Engineer: The target is a DUF1801 domain-containing protein from an Actinomycetes bacterium: MSATPEIAEYNAALEPAQRVLCERLEQIFGRAMPEATSKVWHAHPVWFIDGNPIVGYATRKDGICVLFWSGQSFATPGLKATGSFQAAEYWASPDGEIDEAKLERWLADAQRIQWNYRDIRSNRGLVKLTGF

The starting nanobody, numbered sequentially along its chain, is: QVQLQESGGGLVQAGGSLRLSCAASGRTDELYGVGWFRQAPGKEREFVAAILWIVDWANYADSVKGRFTISRDNAKNTVYLQMNSLKPEDTAVYYCAASDDFGDMDDYDYWGQGTQVTVSS

Folding the sequences together gives this model.
């Protein structure tokens, strides 16, 4: 499994500790979501299923923020709601500790619980996807 | 559909600070991102900073990282650009821009009129 060139370049430009964390996140996301496509979107690595944003990460001064676009609706607890819609975040410690078991459960939720960001304009709002 | 109004430009000495504002009105509930661009005389317009409206993520051009901060005030539908440690090379017309098209990173459909920032040495 290889990173896309854009995401590899993004990670290579990070401070060493953050680079290690983000490279690990990329491996976990790719393994959990083999059907997903990925790119740097609005200057952040983001994974998409059928063009809908699922999960991404951003660097911060104090660590790495992992954001799930539909995370407020997940069955697995532990994400903190953020933004004005359905997103929720997990904060990966700057000391490199990632709760991979919890992350895998959130990624499983993310593939079956999605709000439709791709079509938010034509739907005149955020509508939950069905048929999972 | 979306109107953007910049304010806060002016003349400042090198090392100084300015805060630009971009007030958005109209169908702002459809926006994916709001950003700042700048254009110096004789140069192409360049990206400065952007914030995703939906998830409040921010990103910056390398030339401004650590000096500029983009932020959003949800209650006022306003995006700010705090510019610290200004340099003469930051002199430009600064434009606010907004996108309501999900798929394109550089597809900004709505633009403000621009505000002049001049940094004297």
């Amino acid at each position: 499994m290889s990173a896309t060139p854009e995401i590899a370049e993004y990670n290579a430009a990070l401070e060493p500790a953050q680079r290690v964390l983000c490279e690990r996140l990329e491996q976990i996301f790719g393994r959990a979501m083999p059907e997903a496509t990925s790119k740097v979107w609005h200057a952040h690595p983001v994974w998409f299923i059928d063009g809908n944003p699922i999960v991404g990460y951003a660097t911060r001064k104090d660590g790495i923020c992992v954001l799930f676009w539909s995370g407020q609706s997940f069955a697995t607890p532990g994400l903190k709601a953020t933004g004005s819609f359905q997103a929720a975040e997990y904060w990966a410690s700057p000391d490199g500790e990632i709760d991979e078991a919890k992350l895998e459960r959130w990624l499983a939720d993310a593939q079956r619980i999605q709000w439709n960001y791709r079509d938010i304009r034509s739907n005149r709002g955020l509508v939950k996807l069905t048929g999972f | 559909q979306v109107q953007l109004q910049e304010s806060g430009g002016g003349l400042v000495q090198a090392g100084g600070s300015l805060r630009l504002s971009c007030a958005a009105s109209g169908r702002t509930d459809e926006l994916y991102g709001v950003g700042w661009f700048r254009q110096a005389p004789g140069k192409e317009r360049e990206f400065v900073a952007a914030i995703l409206w939906i998830v409040d993520w921010a990103n910056y051009a390398d030339s401004v990282k650590g000096r500029f901060t983009i932020s959003r005030d949800n209650a006022k539908n306003t995006v700010y650009l705090q510019m610290n440690s200004l340099k003469p090379e930051d002199t430009a017309v600064y434009y606010c821009a907004a996108s309501d098209d999900f798929g394109d990173m550089d597809d900004y459909d709505y633009w403000g009129q621009g505000t002049q920032v001049t940094v004297s040495s």

Analyst: The structures and binding effects here are all computed, and only experiments could confirm them.

Engineer: What's the likely effect of isoleucine in place of the binder's Leu52, with aspartate in place of Trp57?

Analyst: Likely a loss in binding. In the binder's CDR2, Leu52 rests on target His42, while Trp57 covers target His44, Gly56, Tyr57, Ala58, Leu67 and Trp69. The mutant has no reliable pose. A short, charged side chain probably suits that largely nonpolar patch poorly, though either replacement could contribute.

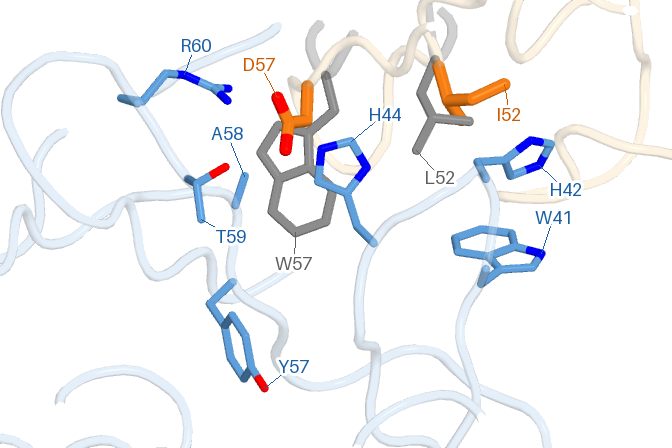
Aspartate 57 and isoleucine 52 overlaid on the baseline pose near target His42, His44 and Ala58, with old side chains gray, new ones orange and target residues blue. Here and below, any dashes link polar atoms that lie close in one sampled model; the discussion ignores those that don't recur across predictions.

Engineer: Is serine in place of Gly103, with valine in place of Tyr108, expected to enhance or reduce affinity?

Analyst: Expected to do neither, so the baseline stays. In CDR3, Gly103 only grazes target Trp41, and Tyr108 has no consistent contact in this pose. Neither new residue engages the target, and binder Tyr32 loses its contacts with target Tyr117 and Ile120 at no evident cost.

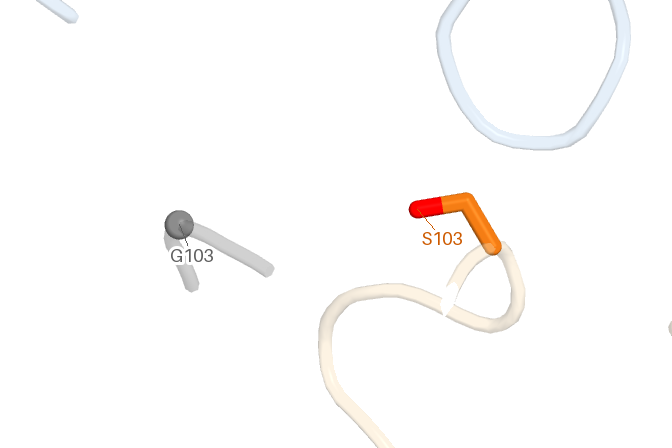
Serine in place of Gly103, with no target residue near enough to draw.

Engineer: Can serine in place of Ile54, with valine in place of Trp57, be regarded as beneficial?

Analyst: No, it is predicted to be detrimental. Ile54 lies against target Phe85 and Tyr117, and Trp57 spans the patch around target Leu67. Shrinking both plausibly removes too much nonpolar surface, but the mutant can't be placed with confidence.

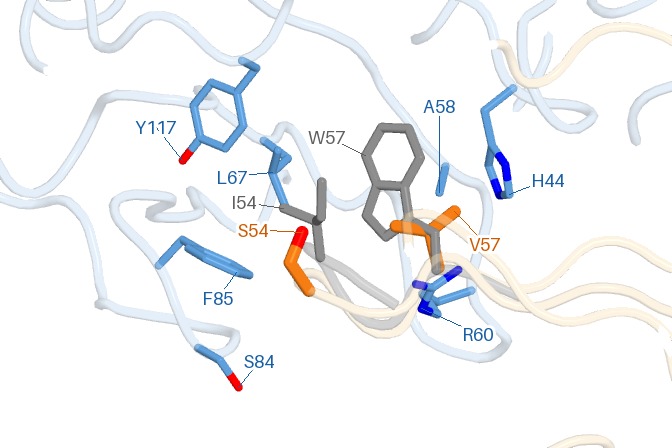
Valine 57 and serine 54 overlaid on the baseline pose near target His44, Leu67, Phe85 and Tyr117.

Engineer: Consider lysine in place of Ile54 and phenylalanine in place of Trp57. Do they raise, lower or preserve binding?

Analyst: They raise predicted binding greatly, and this becomes the baseline. Lys54 keeps target Phe85 but gives up Tyr117. Phe57 retains most of tryptophan's partners, trades target Trp69 for Cys65, and hydrogen-bonds through its backbone to target His44. The pose shifts, bringing binder Glu30, Phe47 and Leu52 against target Arg121, Ala43 and His44, respectively. The smaller ring may let the loop settle better, but neither replacement can be credited alone.

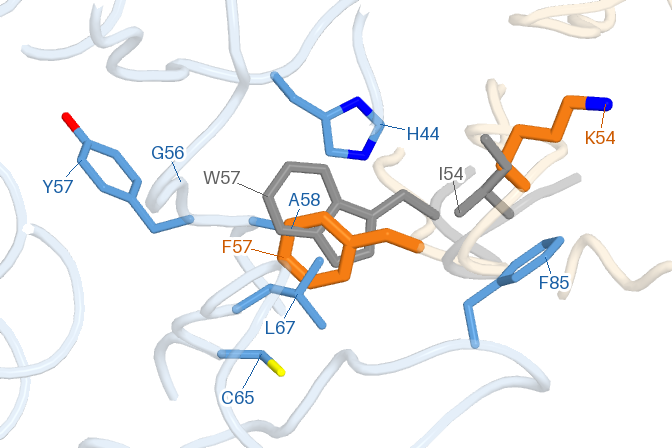
Phenylalanine 57 and lysine 54 with target His44, Cys65, Leu67 and Phe85.

Engineer: What's the likely effect of aspartate in place of Gly33?

Analyst: Likely a loss in binding. Gly33, in CDR1, just brushes target His42, whereas aspartate presses against it and forms a hydrogen bond. However, binder Phe57 loses its backbone bond to target His44, and binder Val55 leaves target Trp69. The local gain seems to unsettle CDR2.

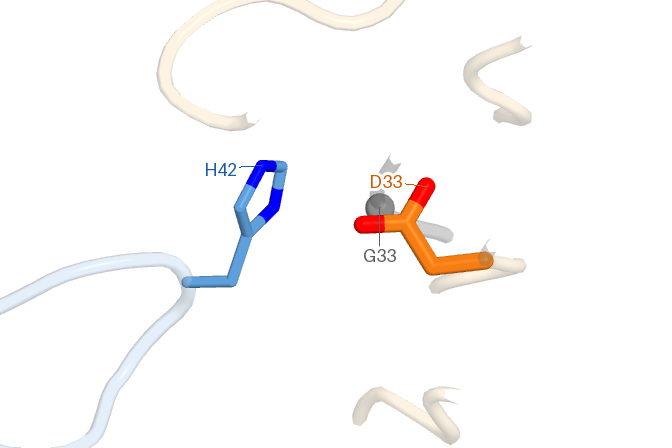
Aspartate in place of Gly33, beside target His42.

Engineer: Is glycine in place of Phe57 expected to be affinity-enhancing or affinity-reducing?

Analyst: Expected to be strongly reducing. No dependable pose emerges. Glycine has no side chain to cover target His44, Ala58, Cys65 and Leu67, which suggests the ring is a central anchor.

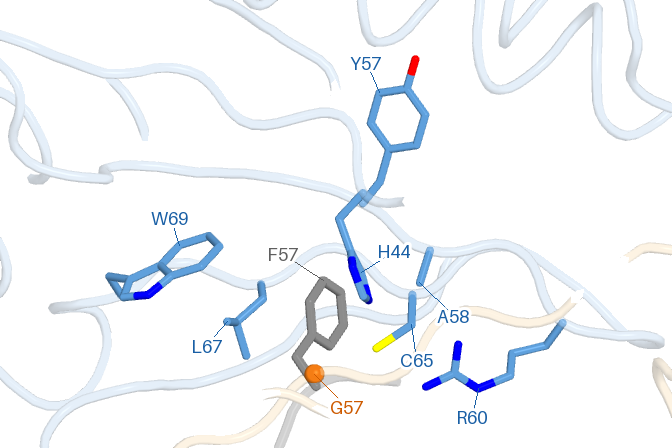
Glycine 57 overlaid on the baseline pose near target His44, Ala58, Cys65 and Leu67.

Engineer: Can methionine in place of Ala50, with histidine in place of Asp106, be regarded as beneficial?

Analyst: No, it is predicted to be inconsequential, and neither is kept. In CDR2, Met50 sits against target His42, Ala43 and His44, which alanine scarcely reaches. In CDR3, His106 loses aspartate's faint touch on target His42. The added packing brings no net gain, and the contacts don't say why.

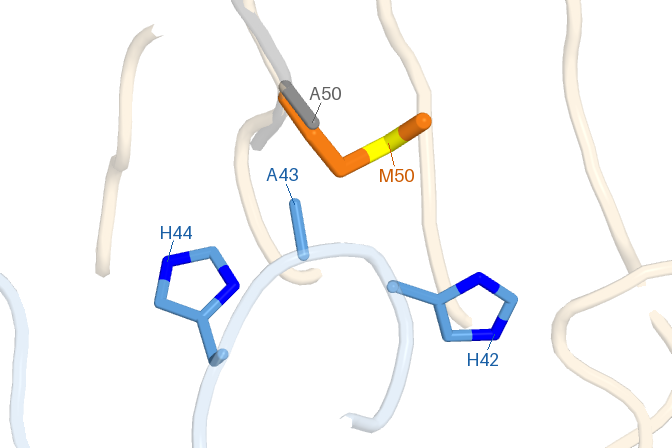
Methionine in place of Ala50, with target His42, Ala43 and His44.

Engineer: Consider arginine in place of Tyr108. Does it raise, lower or preserve binding?

Analyst: It lowers predicted binding sharply. In the current baseline, Tyr108 leans on target His42 and hydrogen-bonds to it. The mutant has no trustworthy pose, so this result alone can't separate losing tyrosine from introducing a long, positive side chain.

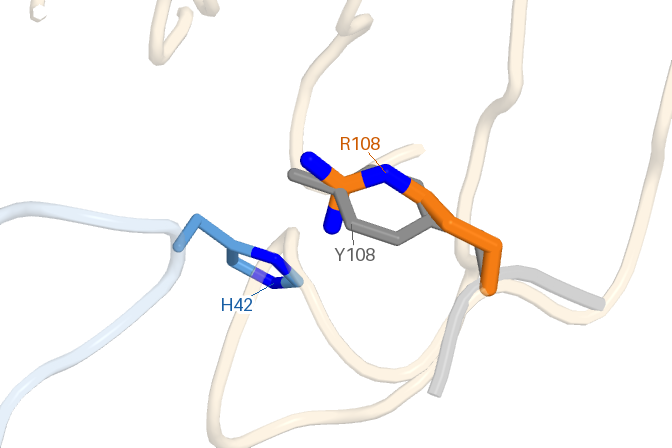
Arginine 108 overlaid on the baseline pose near target His42.

Engineer: What's the likely effect of threonine in place of Tyr108?

Analyst: Likely no real change, so tyrosine stays. Threonine gives up both the hydrogen bond and the packing with target His42. Those contacts therefore look dispensable, and arginine's penalty more plausibly comes from its own charge or length.

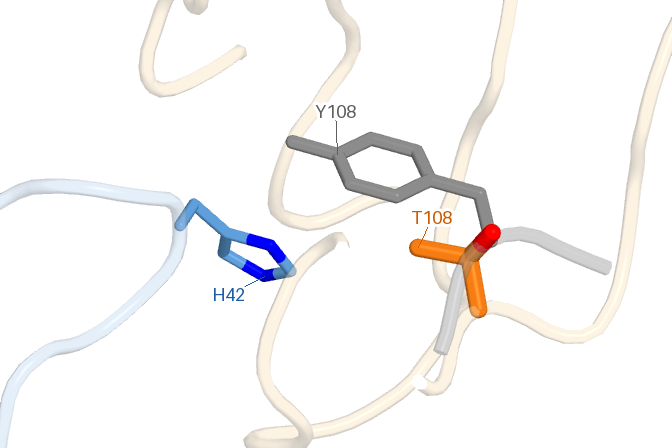
Threonine in place of Tyr108, with target His42.

Engineer: Is leucine in place of Gly33 expected to enhance or reduce affinity?

Analyst: Expected to reduce it greatly. Glycine already skims target His42, and with leucine no convincing complex forms in the prediction. The gap is probably too narrow for a branched side chain, which would also fit the aspartate result.

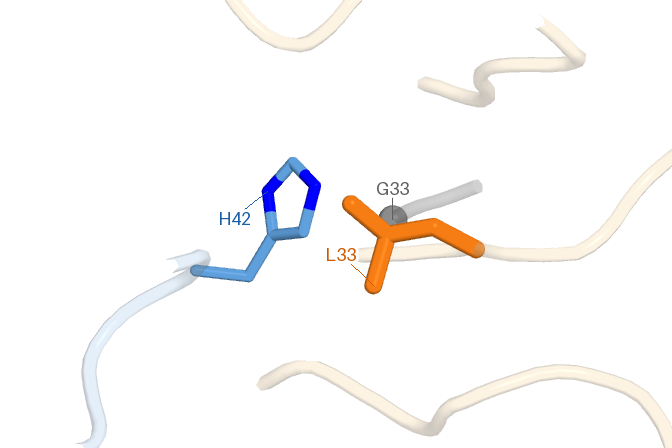
Leucine in place of Gly33, with target His42.

Engineer: Can alanine in place of Ser99 be regarded as beneficial for engaging the target?

Analyst: No, its computed effect is negligible, and serine stays. Either residue at this CDR3 position makes only glancing contact with target His42, so the hydroxyl appears to contribute little.

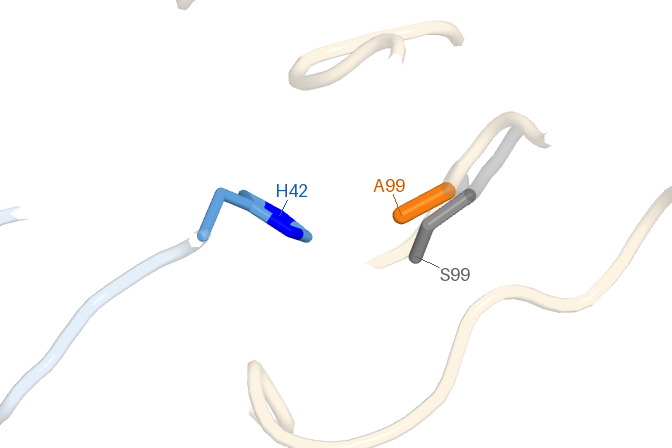
Alanine in place of Ser99, near target His42.

Engineer: Consider arginine in place of Asp101 and asparagine in place of Tyr108. Do they raise, lower or preserve binding?

Analyst: They lower modelled binding severely. Asp101, in CDR3, lies at the edge of target Trp41 and His42, and Tyr108 bonds to that histidine. The mutant's placement is uncertain. Since position 108 tolerates threonine, the charge reversal at 101 is a reasonable suspect, but asparagine isn't ruled out.

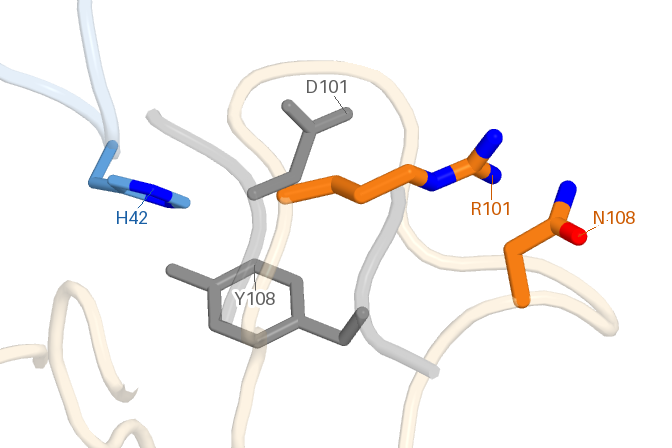
Arginine 101 and asparagine 108 overlaid on the baseline pose near target His42.

Engineer: What's the likely effect of glutamine in place of Gly33, with arginine in place of Phe57?

Analyst: Likely a large loss in binding. There is no reliable pose to inspect. Glutamine may crowd target His42, while arginine puts a charge where the phenyl ring meets target Cys65 and Leu67. Either could be responsible.

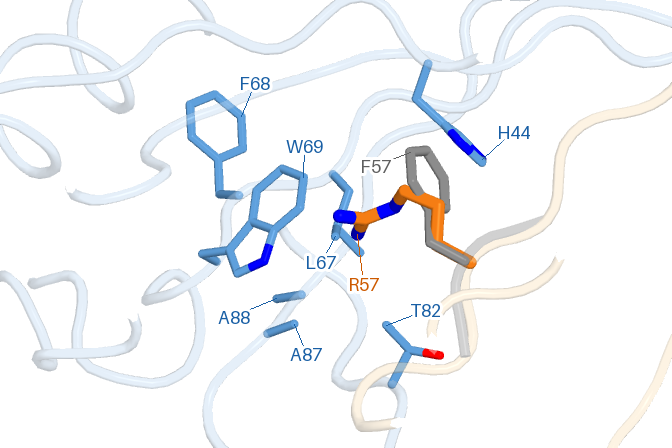
Arginine 57 overlaid on the baseline pose near target His44, Leu67 and Trp69.

Engineer: Is tyrosine in place of Ala50 expected to be affinity-enhancing or affinity-reducing?

Analyst: Expected to be heavily reducing. Alanine lightly touches target His42, Ala43 and His44, and the tyrosine mutant finds no clear seating. Flexible methionine fits there, so the trouble is probably the rigid, broad ring.

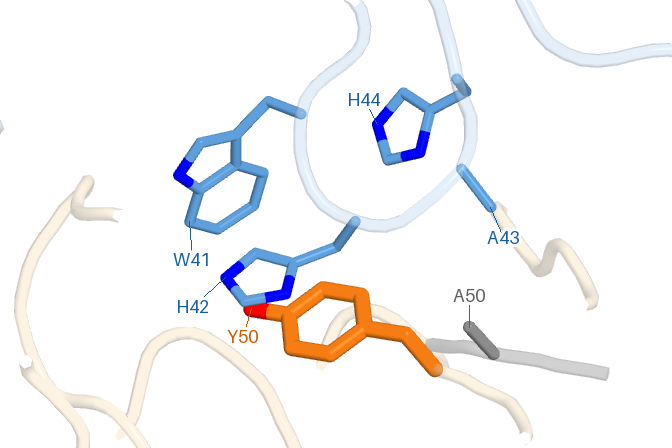
Tyrosine in place of Ala50, with target Trp41, His42, Ala43 and His44.

Engineer: Can aspartate in place of Glu30, with leucine in place of Lys54, be regarded as beneficial?

Analyst: Yes, it is predicted to be beneficial, and both enter the baseline. In CDR1, Asp30 keeps glutamate's salt bridge and packing with target Arg121 and adds a backbone hydrogen bond to it. Leu54 meets target Ile120, whereas lysine lies on Phe85. The shorter acid may draw its loop closer, and leucine suits a nonpolar neighbour, but their shares can't be separated.

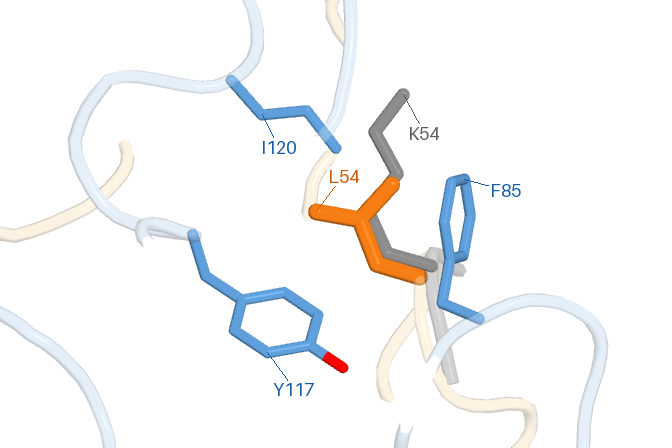
Leucine in place of Lys54, with target Phe85, Tyr117 and Ile120.

Engineer: Consider alanine in place of Gly33. Does it raise, lower or preserve binding?

Analyst: It raises predicted binding and joins the baseline. Alanine turns glycine's marginal touch on target His42 into proper packing, and the binder's framework Lys65 gains contact with target Arg60 and Lys61. A methyl group apparently fills a space too tight for aspartate or leucine.

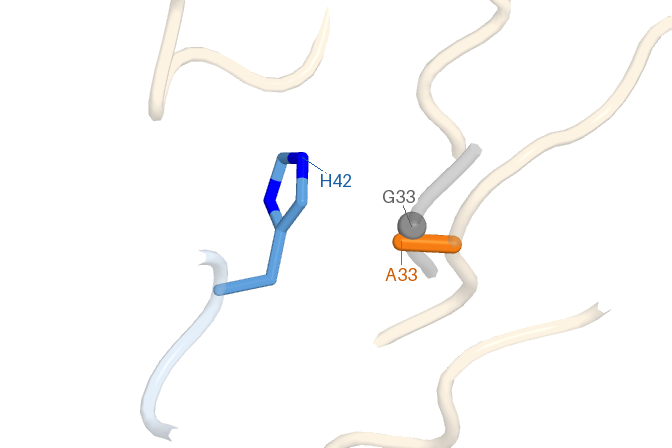
Alanine in place of Gly33, beside target His42.

Engineer: What's the likely effect of threonine in place of Val55, with glutamate in place of Asp107?

Analyst: Likely no real change, so neither is kept. Threonine, similar in shape to valine, holds this CDR2 position's contacts with target Leu67, Trp69 and Ala87, though not Tyr117. In CDR3, either acid at 107 hardly reaches target His42.

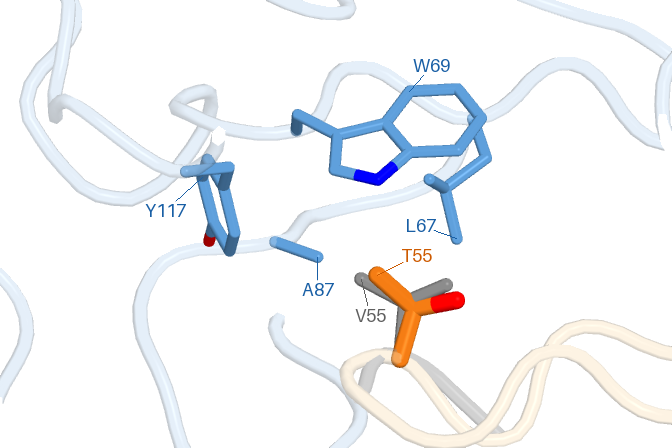
Threonine in place of Val55, with target Leu67, Trp69, Ala87 and Tyr117.

Engineer: Which design comes out best overall?

Analyst: The one carrying Asp30, Ala33, Leu54 and Phe57. Its interface is confidently modelled, and it is predicted to bind far better than the starting nanobody: QVQLQESGGGLVQAGGSLRLSCAASGRTDDLYAVGWFRQAPGKEREFVAAILWLVDFANYADSVKGRFTISRDNAKNTVYLQMNSLKPEDTAVYYCAASDDFGDMDDYDYWGQGTQVTVSS

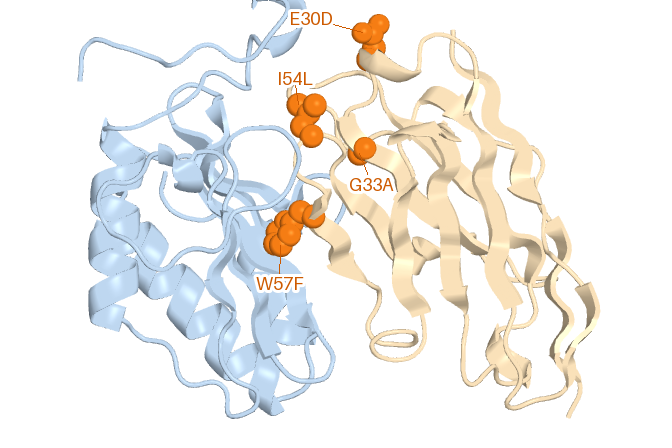
The final complex, with the target pale blue, the binder pale orange and side chains that differ from the start as orange spheres.

Engineer: What does this target want from a binder?

Analyst: The predictions favor a largely nonpolar CDR2. Phe57 anchors it against target His44, Cys65 and Leu67, with Leu52 on target Trp41 and His42, and Leu54 finally reaching target Phe85, Tyr117 and Ile120. Valine or threonine serves at 55. In CDR1, they favor an acid at 30 facing target Arg121 and alanine at 33 against target His42. Binder Asn59 and Lys65 add hydrogen bonds, and Phe102 lies on target Trp41 and Tyr117, though no mutant tests those three.

The predictions disfavor removing the ring at 57, going larger than alanine at 33, and placing tyrosine at 50 or arginine at 108, and possibly at 101. Extra contact with target His42 appears worthwhile only when it leaves CDR2 well seated.